User: The target is a Nudix hydrolase domain-containing protein from Hyphomicrobiales.

Target sequence: MLETVSALFLRADGRVLLGLRASWKRAWADHWDAIGGRVEAGEGLDEALLRECREEVGLAPLTYRLMLSAEERFPERNGAALHHIYVVSGWEGGEAENLSDEHVRIGWFSLDEMAALPNLTVPDLIAVVREYAAA

Starting nanobody, numbered sequentially along its chain: QVQLVESGGGLVQAGGSLRLSCAASGYTFSDYNMGWYRQAPGKERELVAGINEAGDLTYYADSVKGRFTISRDNAKNTVYLQMNSLKPEDTAVYYCAANNPRKGFGIYWGQGTQVTVSS

Computed backbone of the complex, before any changes:
């Protein structure tokens, strides 16, 4: 089964980094999503997380925790997949930059702002951050 | 399916105000997050404001914070955008949008209403 890794960079002020998926993307086009991508053959989850974060936003996760592994909610539309969602609370690389053409833009959102977006991919992103903060 | 009809667009002088309405029909309005997008000539469509299904959480693009207010009336199946202190750069076609996060079949769009702000 296809696997993905997703990074929810959580800033000290409680804001979360999201990327607006490009219109040409087959799955979840034009939606705000966590930073991430497919796990490649022979690649571990941590390796994939570090690679995707570096490639897409120029950040290297240092402190991160796997919070949820869940199957794609809409496999008929978006393809079957197993998604691994991490909270990243510490990283290096300076300011996040939009380094790939997979996102139209990136931005930092509070959880309340995320809940008001008409185009957030899944509410699981909010739930994962809330669970992390409550621990 | 959800149908969205915008109204209230028009020509207004800079510094003026305008209120957009979006009437929704088709089925349960209270299950949907709602938003307003805009698209100026030669630019990509951008999310201006969003509001959750209960109406108690909002999002605003930085360019409109403090000037625009999104609200909804679930009894009337209507979402509003109050636009104050309008600037020429607010000139765009404004689109109402709806998404049910639990159903995930994409964003429903209205036909758009033109807002033109003259200097």
């Amino acid at each position: 089964m296809l696997e993905t890794v997703s990074a929810l960079f959580l800033r000290a002020d409680g804001r979360v980094l999201l990327g607006l998926r490009a219109s040409w993307k087959r799955a979840w086009a034009d939606h705000w999503d966590a930073i991430g991508g497919r796990v490649e053959a022979g690649e571990g989850l941590d390796e994939a997380l570090l690679r995707e974060c570096r490639e897409e936003v120029g950040l290297a996760p240092l402190t991160y925790r796997l919070m949820l592994s869940a199957e794609e909610r809409f496999p008929e539309r978006n393809g079957a997949a197993l998604h691994h969602i991490y909270v990243v609370s510490g990283w290096e690389g300076g300011e996040a930059e939009n380094l790939s053409d997979e996102h139209v833009r990136i931005g930092w959102f509070s959880l309340d702002e995320m809940a008001a977006l008409p185009n957030l991919t899944v509410p699981d992103l909010i739930a994962v951050v809330r669970e992390y903060a409550a621990a | 399916q959800v149908q969205l009809v915008e109204s209230g667009g028009g020509l207004v002088q800079a510094g003026g105000s305008l209120r957009l309405s979006c009437a929704a029909s088709g089925y349960t309005f209270s299950d949907y997050n709602m938003g307003w997008y805009r698209q100026a000539p030669g630019k990509e469509r951008e999310l201006v404001a969003g509001i959750n299904e209960a109406g108690d959480l909002t999002y605003y693009a930085d360019s409109v914070k403090g000037r625009f207010t999104i609200s909804r009336d679930n009894a009337k199946n209507t979402v509003y955008l109050q636009m104050n202190s309008l600037k020429p750069e607010d000139t765009a076609v404004y689109y109402c949008a709806a998404n049910n996060p639990r159903k995930g079949f994409g964003i429903y769009w209205g036909q758009g209403t033109q807002v033109t702000v003259s200097s």

Reply: All structures and binding effects discussed here come from computation rather than laboratory measurement.

User: State whether Y59->L in the binder is favourable or unfavourable for binding.

Reply: It is predicted to be unfavourable. Y59, in CDR2, packs against the target's F109, E113 and L117, while the leucine variant cannot be placed with confidence. Leucine is hydrophobic too, but probably cannot replace the broad aromatic face. The starting sequence remains the working design.

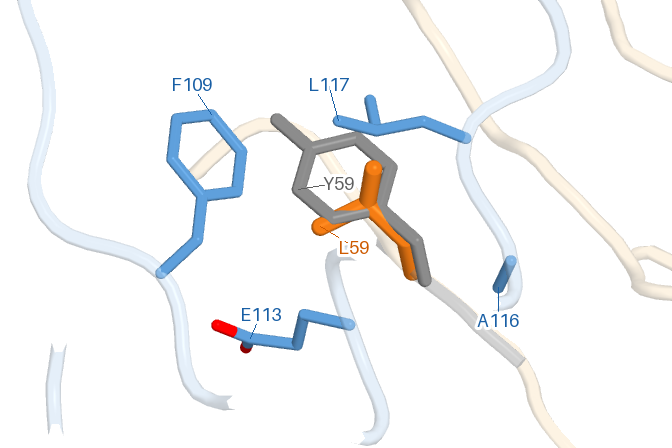
Y59->L near the target's F109, E113 and L117, with the old side chain gray, the new one orange and target residues blue. Dashes in these pictures mark polar contacts in a single prediction; the description keeps to bonds found in a majority of the models.

User: Does G50->Q make this a better or a worse binder?

Reply: A much worse binder, according to the prediction. G50 in CDR2 just grazes the target's A116 and P118, and with glutamine no reliable binding position emerges. There may be no room for a side chain here, so glycine stays.

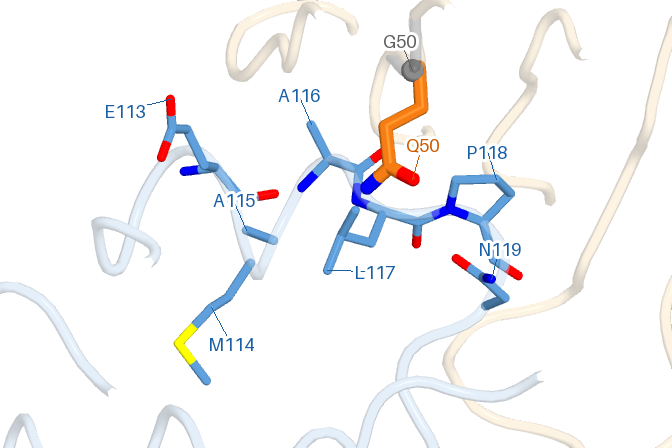
G50->Q laid onto the earlier design's pose, beside target residues E113 to N119.

User: Could N52->T cost the binder some of its grip?

Reply: Yes, the predicted grip loosens sharply, and the mutation is dropped. N52 in CDR2 only brushes the target's A115 and A116, yet threonine leaves the complex uncertain. Such light contacts do not explain so large a loss.

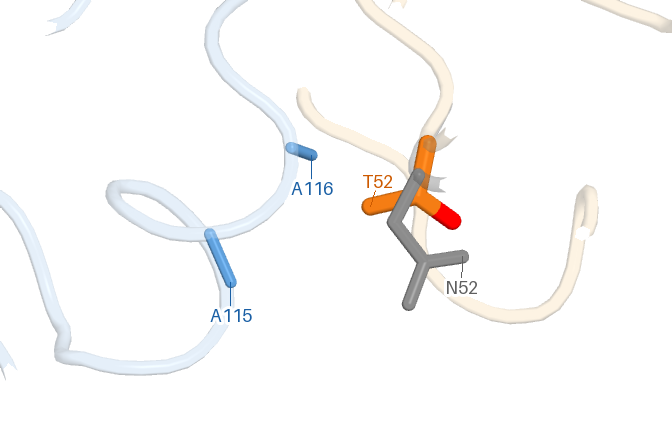
N52->T beside the target's A115 and A116.

User: What consequence does R102->K have for binding?

Reply: Binding is expected to weaken, so arginine stays. R102 in CDR3 has no consistent contact with the target, and lysine preserves its charge, yet the variant has no dependable pose. The contacts leave the cause open.

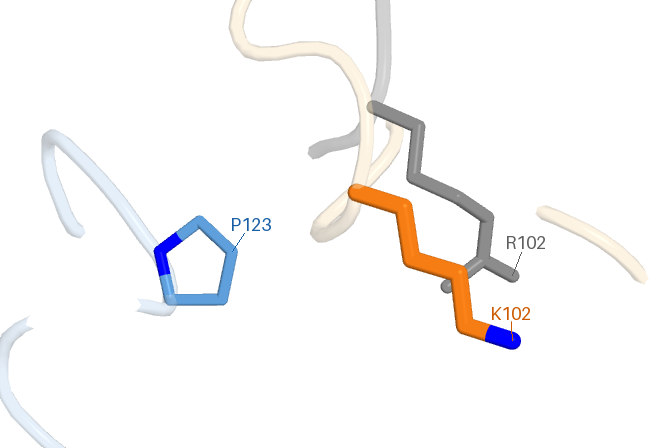
R102->K with the target's P123.

User: Is N99->L favourable or unfavourable?

Reply: Strongly unfavourable in the prediction, and it is discarded. N99 in CDR3 rests against the target's P118 and hydrogen-bonds to its backbone. Leucine is similar in size but its side chain cannot make that bond, which may be why no convincing complex appears.

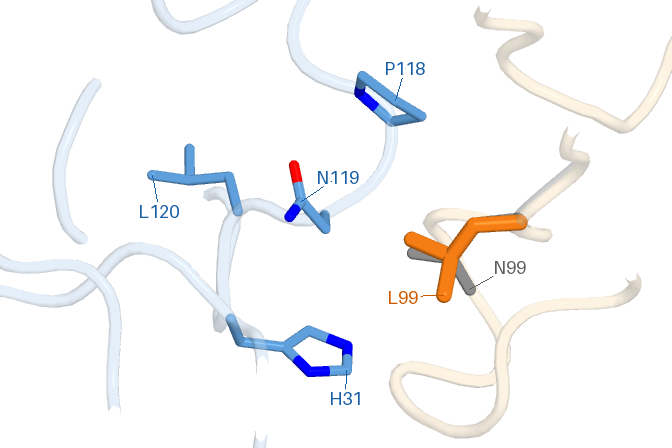
N99->L near the target's H31, P118, N119 and L120.

User: Is the binder better or worse with G104->S?

Reply: It is predicted to be better, and S104 joins the working design. Glycine at this CDR3 position lightly touches the target's F74 and R77, while serine grazes only F74. No new contact accounts for the gain, though serine might steady the loop by restricting its backbone.

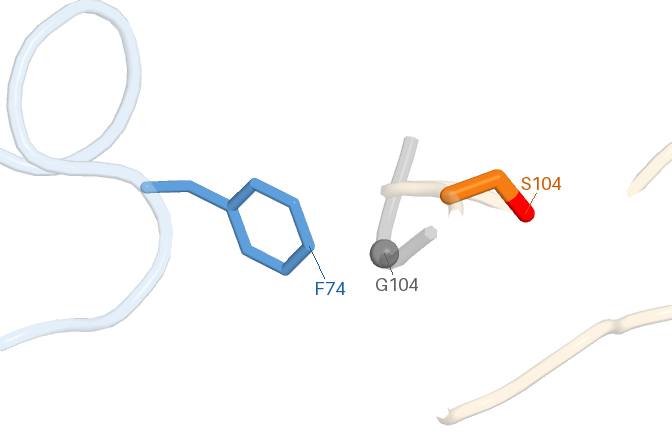
G104->S beside the target's F74.

User: Could G50->T loosen the binder's hold?

Reply: Yes, the modelled hold is far weaker, so G50 remains. Its faint contact with the target's A116 and P118 gives way to an uncertain pose. Both glutamine and the smaller threonine fare badly, suggesting that this close approach depends on glycine's lack of bulk.

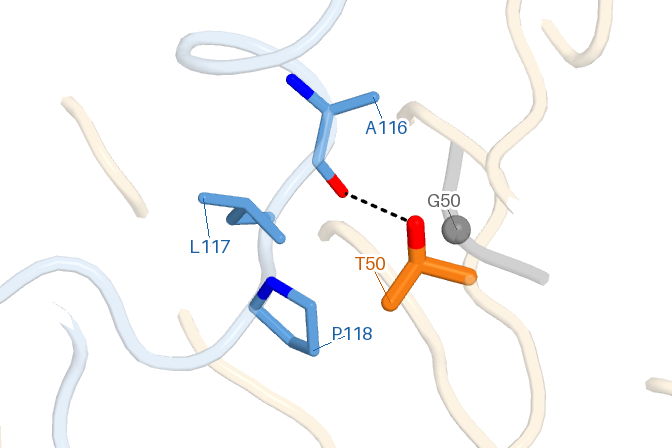
G50->T next to the target's A116, L117 and P118.

User: What does N99->R do to binding?

Reply: Predicted binding becomes stronger, and R99 is carried forward. Asparagine hydrogen-bonds to the target backbone only at P118, whereas arginine bonds at P118, L120 and T121. Its long reach and several donor groups seem well suited to this loop's carbonyl oxygens. The gain comes despite losing this position's packing on P118 and the bond from the binder's Y37 to the target's N119.

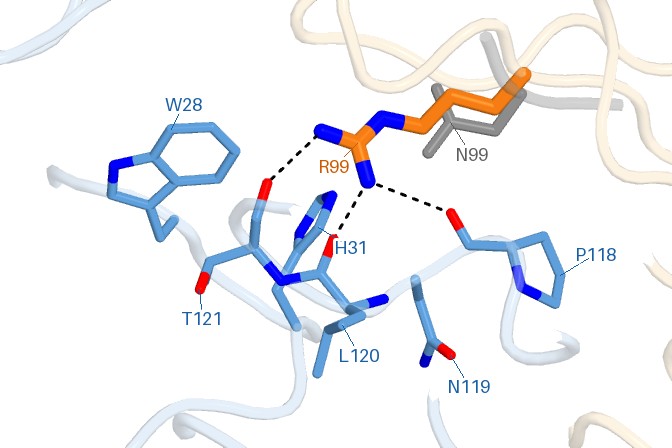
N99->R with the target's W28, H31 and P118 to T121.

User: State whether T58->S helps or hurts binding.

Reply: Neither; it looks neutral in the prediction, and T58 is retained. This CDR2 threonine skims the target's D112, E113 and A116, and serine still skims the last two. The methyl group that is removed apparently contributes little.

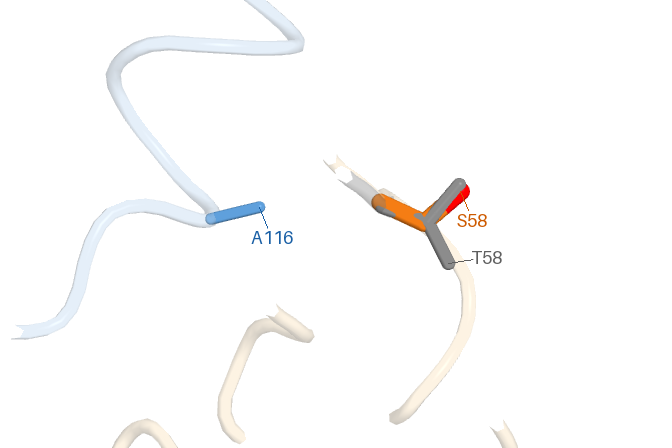
T58->S beside the target's A116.

User: Does P101->Y give a better or a worse binder?

Reply: A better one, as modelled, so Y101 enters the working design. Proline at this CDR3 position hardly reaches the target's R73 and P123. Tyrosine packs against the target's P118, L120 and P123 and hydrogen-bonds to the backbone of L117, P118, N119 and L120. A ring tipped with a hydroxyl plausibly suits this mix of nonpolar side chains and exposed backbone.

The binder's Y37 also regains its bond to the target's N119, and R99 now packs against P118. One possible drawback is that the binder's E44 comes near the target's D30, both being negative.

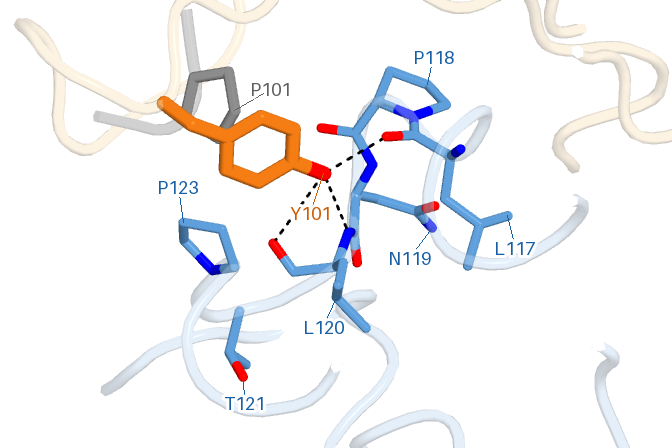
P101->Y alongside the target's L117 to T121 and P123.

User: Could I51->L cost some grip?

Reply: No, the predicted grip stays about the same, and I51 is kept. Either residue at this CDR2 position makes a backbone-to-backbone hydrogen bond with the target's A116, which probably explains the tolerance. The binder's E44 no longer sits near the target's D30, with no evident benefit.

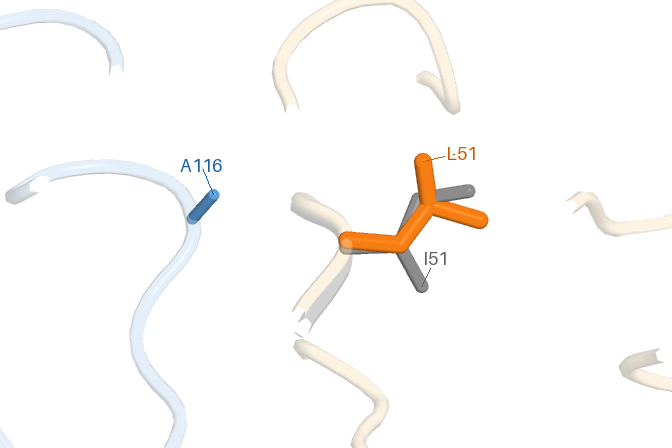
I51->L beside the target's A116.

User: How does Y59->R affect binding?

Reply: Binding is predicted to become much weaker, so tyrosine stays. Its packing against the target's F109, E113 and L117 gives way to a complex with no trustworthy arrangement. Arginine could in principle pair with E113, but a flexible, charged chain probably suits F109 and L117 poorly.

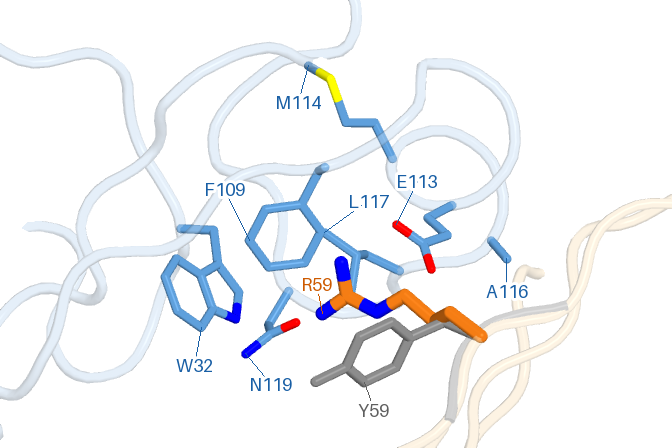
Y59->R laid onto the earlier design's pose, near target residues including W32, F109, E113 and L117.

User: Is L57->G favourable or unfavourable for binding?

Reply: The computed effect is very unfavourable, and L57 stays. This CDR2 leucine packs against the target's D112, while glycine merely grazes D112 and A116. The binder's N33 also loses its bond to the target's L117 backbone, and Y37 loses both its packing on P118 and its bond to N119. Leucine's bulk may therefore help seat the wider interface.

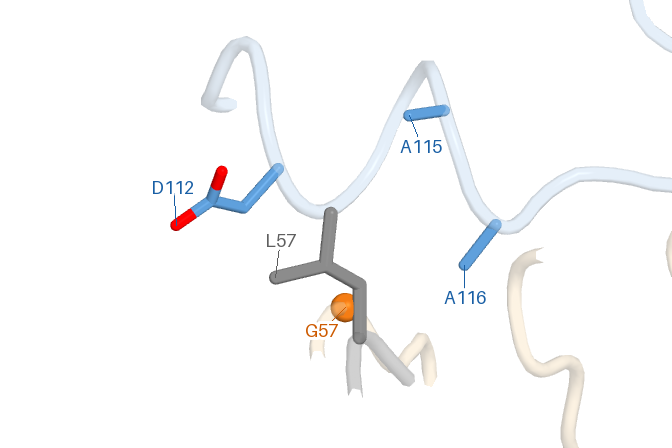
L57->G near the target's D112, A115 and A116.

User: Would Y59->H make the binder better or worse?

Reply: Worse, by prediction, so it is not adopted. Histidine keeps tyrosine's packing against the target's F109 and L117 but loses that against E113. Taken with leucine and arginine, this suggests that a ring helps preserve the pose and that the larger tyrosine covers the patch more fully.

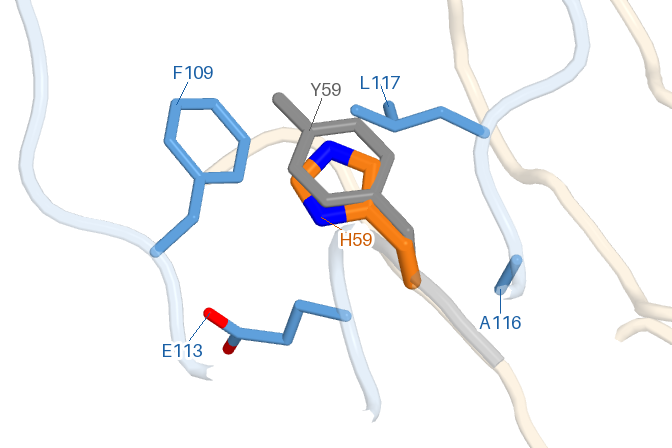
Y59->H with the target's F109, E113, A116 and L117.

User: Could M34->W weaken the grip on the target?

Reply: Yes, the grip is expected to loosen, and methionine remains. M34 in CDR1 scarcely touches the target's A116, and tryptophan adds only a glancing contact with P118. These contacts do not explain the loss. The position usually faces a nanobody's core, where a large ring might disturb the fold.

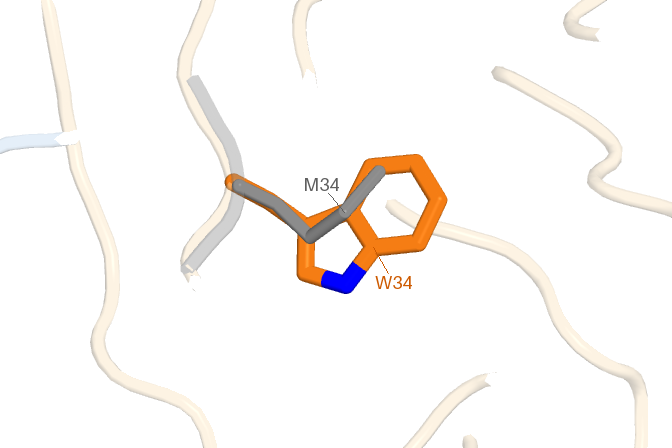
M34->W, with no target residue close enough to be drawn.

User: What consequence does Y101->V have for binding?

Reply: Predicted binding becomes weaker, so Y101 stays. Valine still packs against the target's P118, but loses the packing on L120 and P123 and all of tyrosine's hydrogen bonds to the target backbone. Elsewhere, the binder's N33 gains packing on P118, its R102 backbone bonds to the target's R73, and its E44 moves away from the target's D30. These changes apparently cannot make up for tyrosine's reach and hydroxyl.

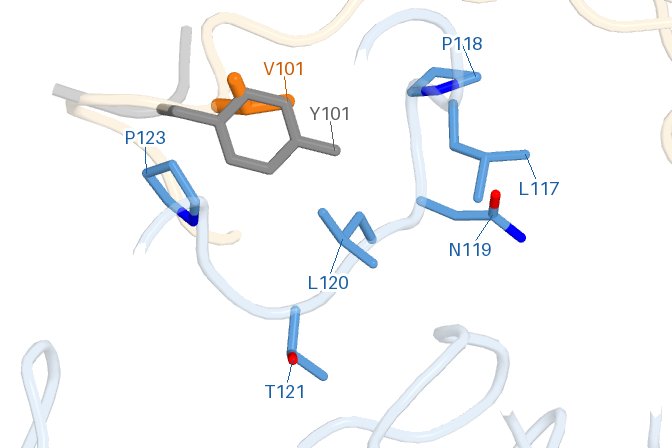
Y101->V alongside the target's L117 to T121 and P123.

User: Which design is best overall, and what does this target want from a binder?

Reply: The best carries G104->S, N99->R and P101->Y. It is predicted to bind far better than the starting nanobody, with a confidently modelled interface.

Its sequence is: QVQLVESGGGLVQAGGSLRLSCAASGYTFSDYNMGWYRQAPGKERELVAGINEAGDLTYYADSVKGRFTISRDNAKNTVYLQMNSLKPEDTAVYYCAARNYRKSFGIYWGQGTQVTVSS

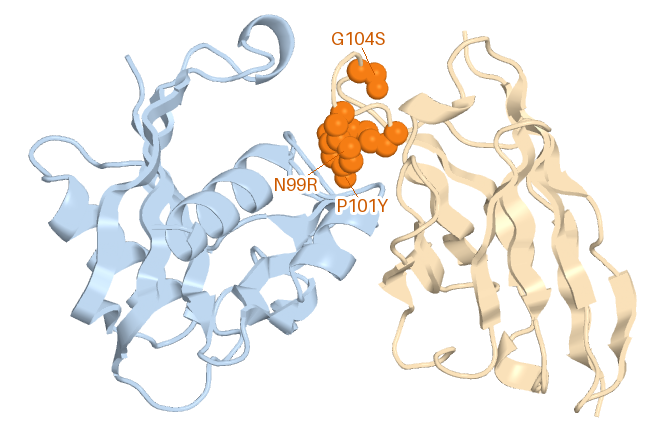
The final complex, with the target pale blue, the binder pale orange and the side chains that differ from the start as orange spheres.

The predictions favour a binder that hydrogen-bonds to the target's backbone from A115 to T121 while packing around P118. In the binder's CDR3, that means a long donor, arginine, at 99 and a hydroxyl-bearing ring, tyrosine, at 101. The binder's N33 and the backbone of I51 bond to the same stretch, while framework residues Y37 and L47 pack against P118. The target's N119 meets the binder's Y37 and I107.

On the flanks, the predictions favour the binder's large aromatic Y59 against the target's F109, E113 and L117, and its bulky L57 against D112. The binder's F105 covers the target's W28, F74 and R77, although no candidate tests it. Serine is preferred to glycine at binder position 104, and conservative swaps at 51 and 58 make little difference.

They argue against adding a side chain at binder position 50, removing the one at 57, replacing Y59, or putting purely nonpolar residues at 99 or 101. The binder's M34, N52 and R102 also look best left alone, since the substitution tried at each weakens predicted binding despite their sparse contact with the target.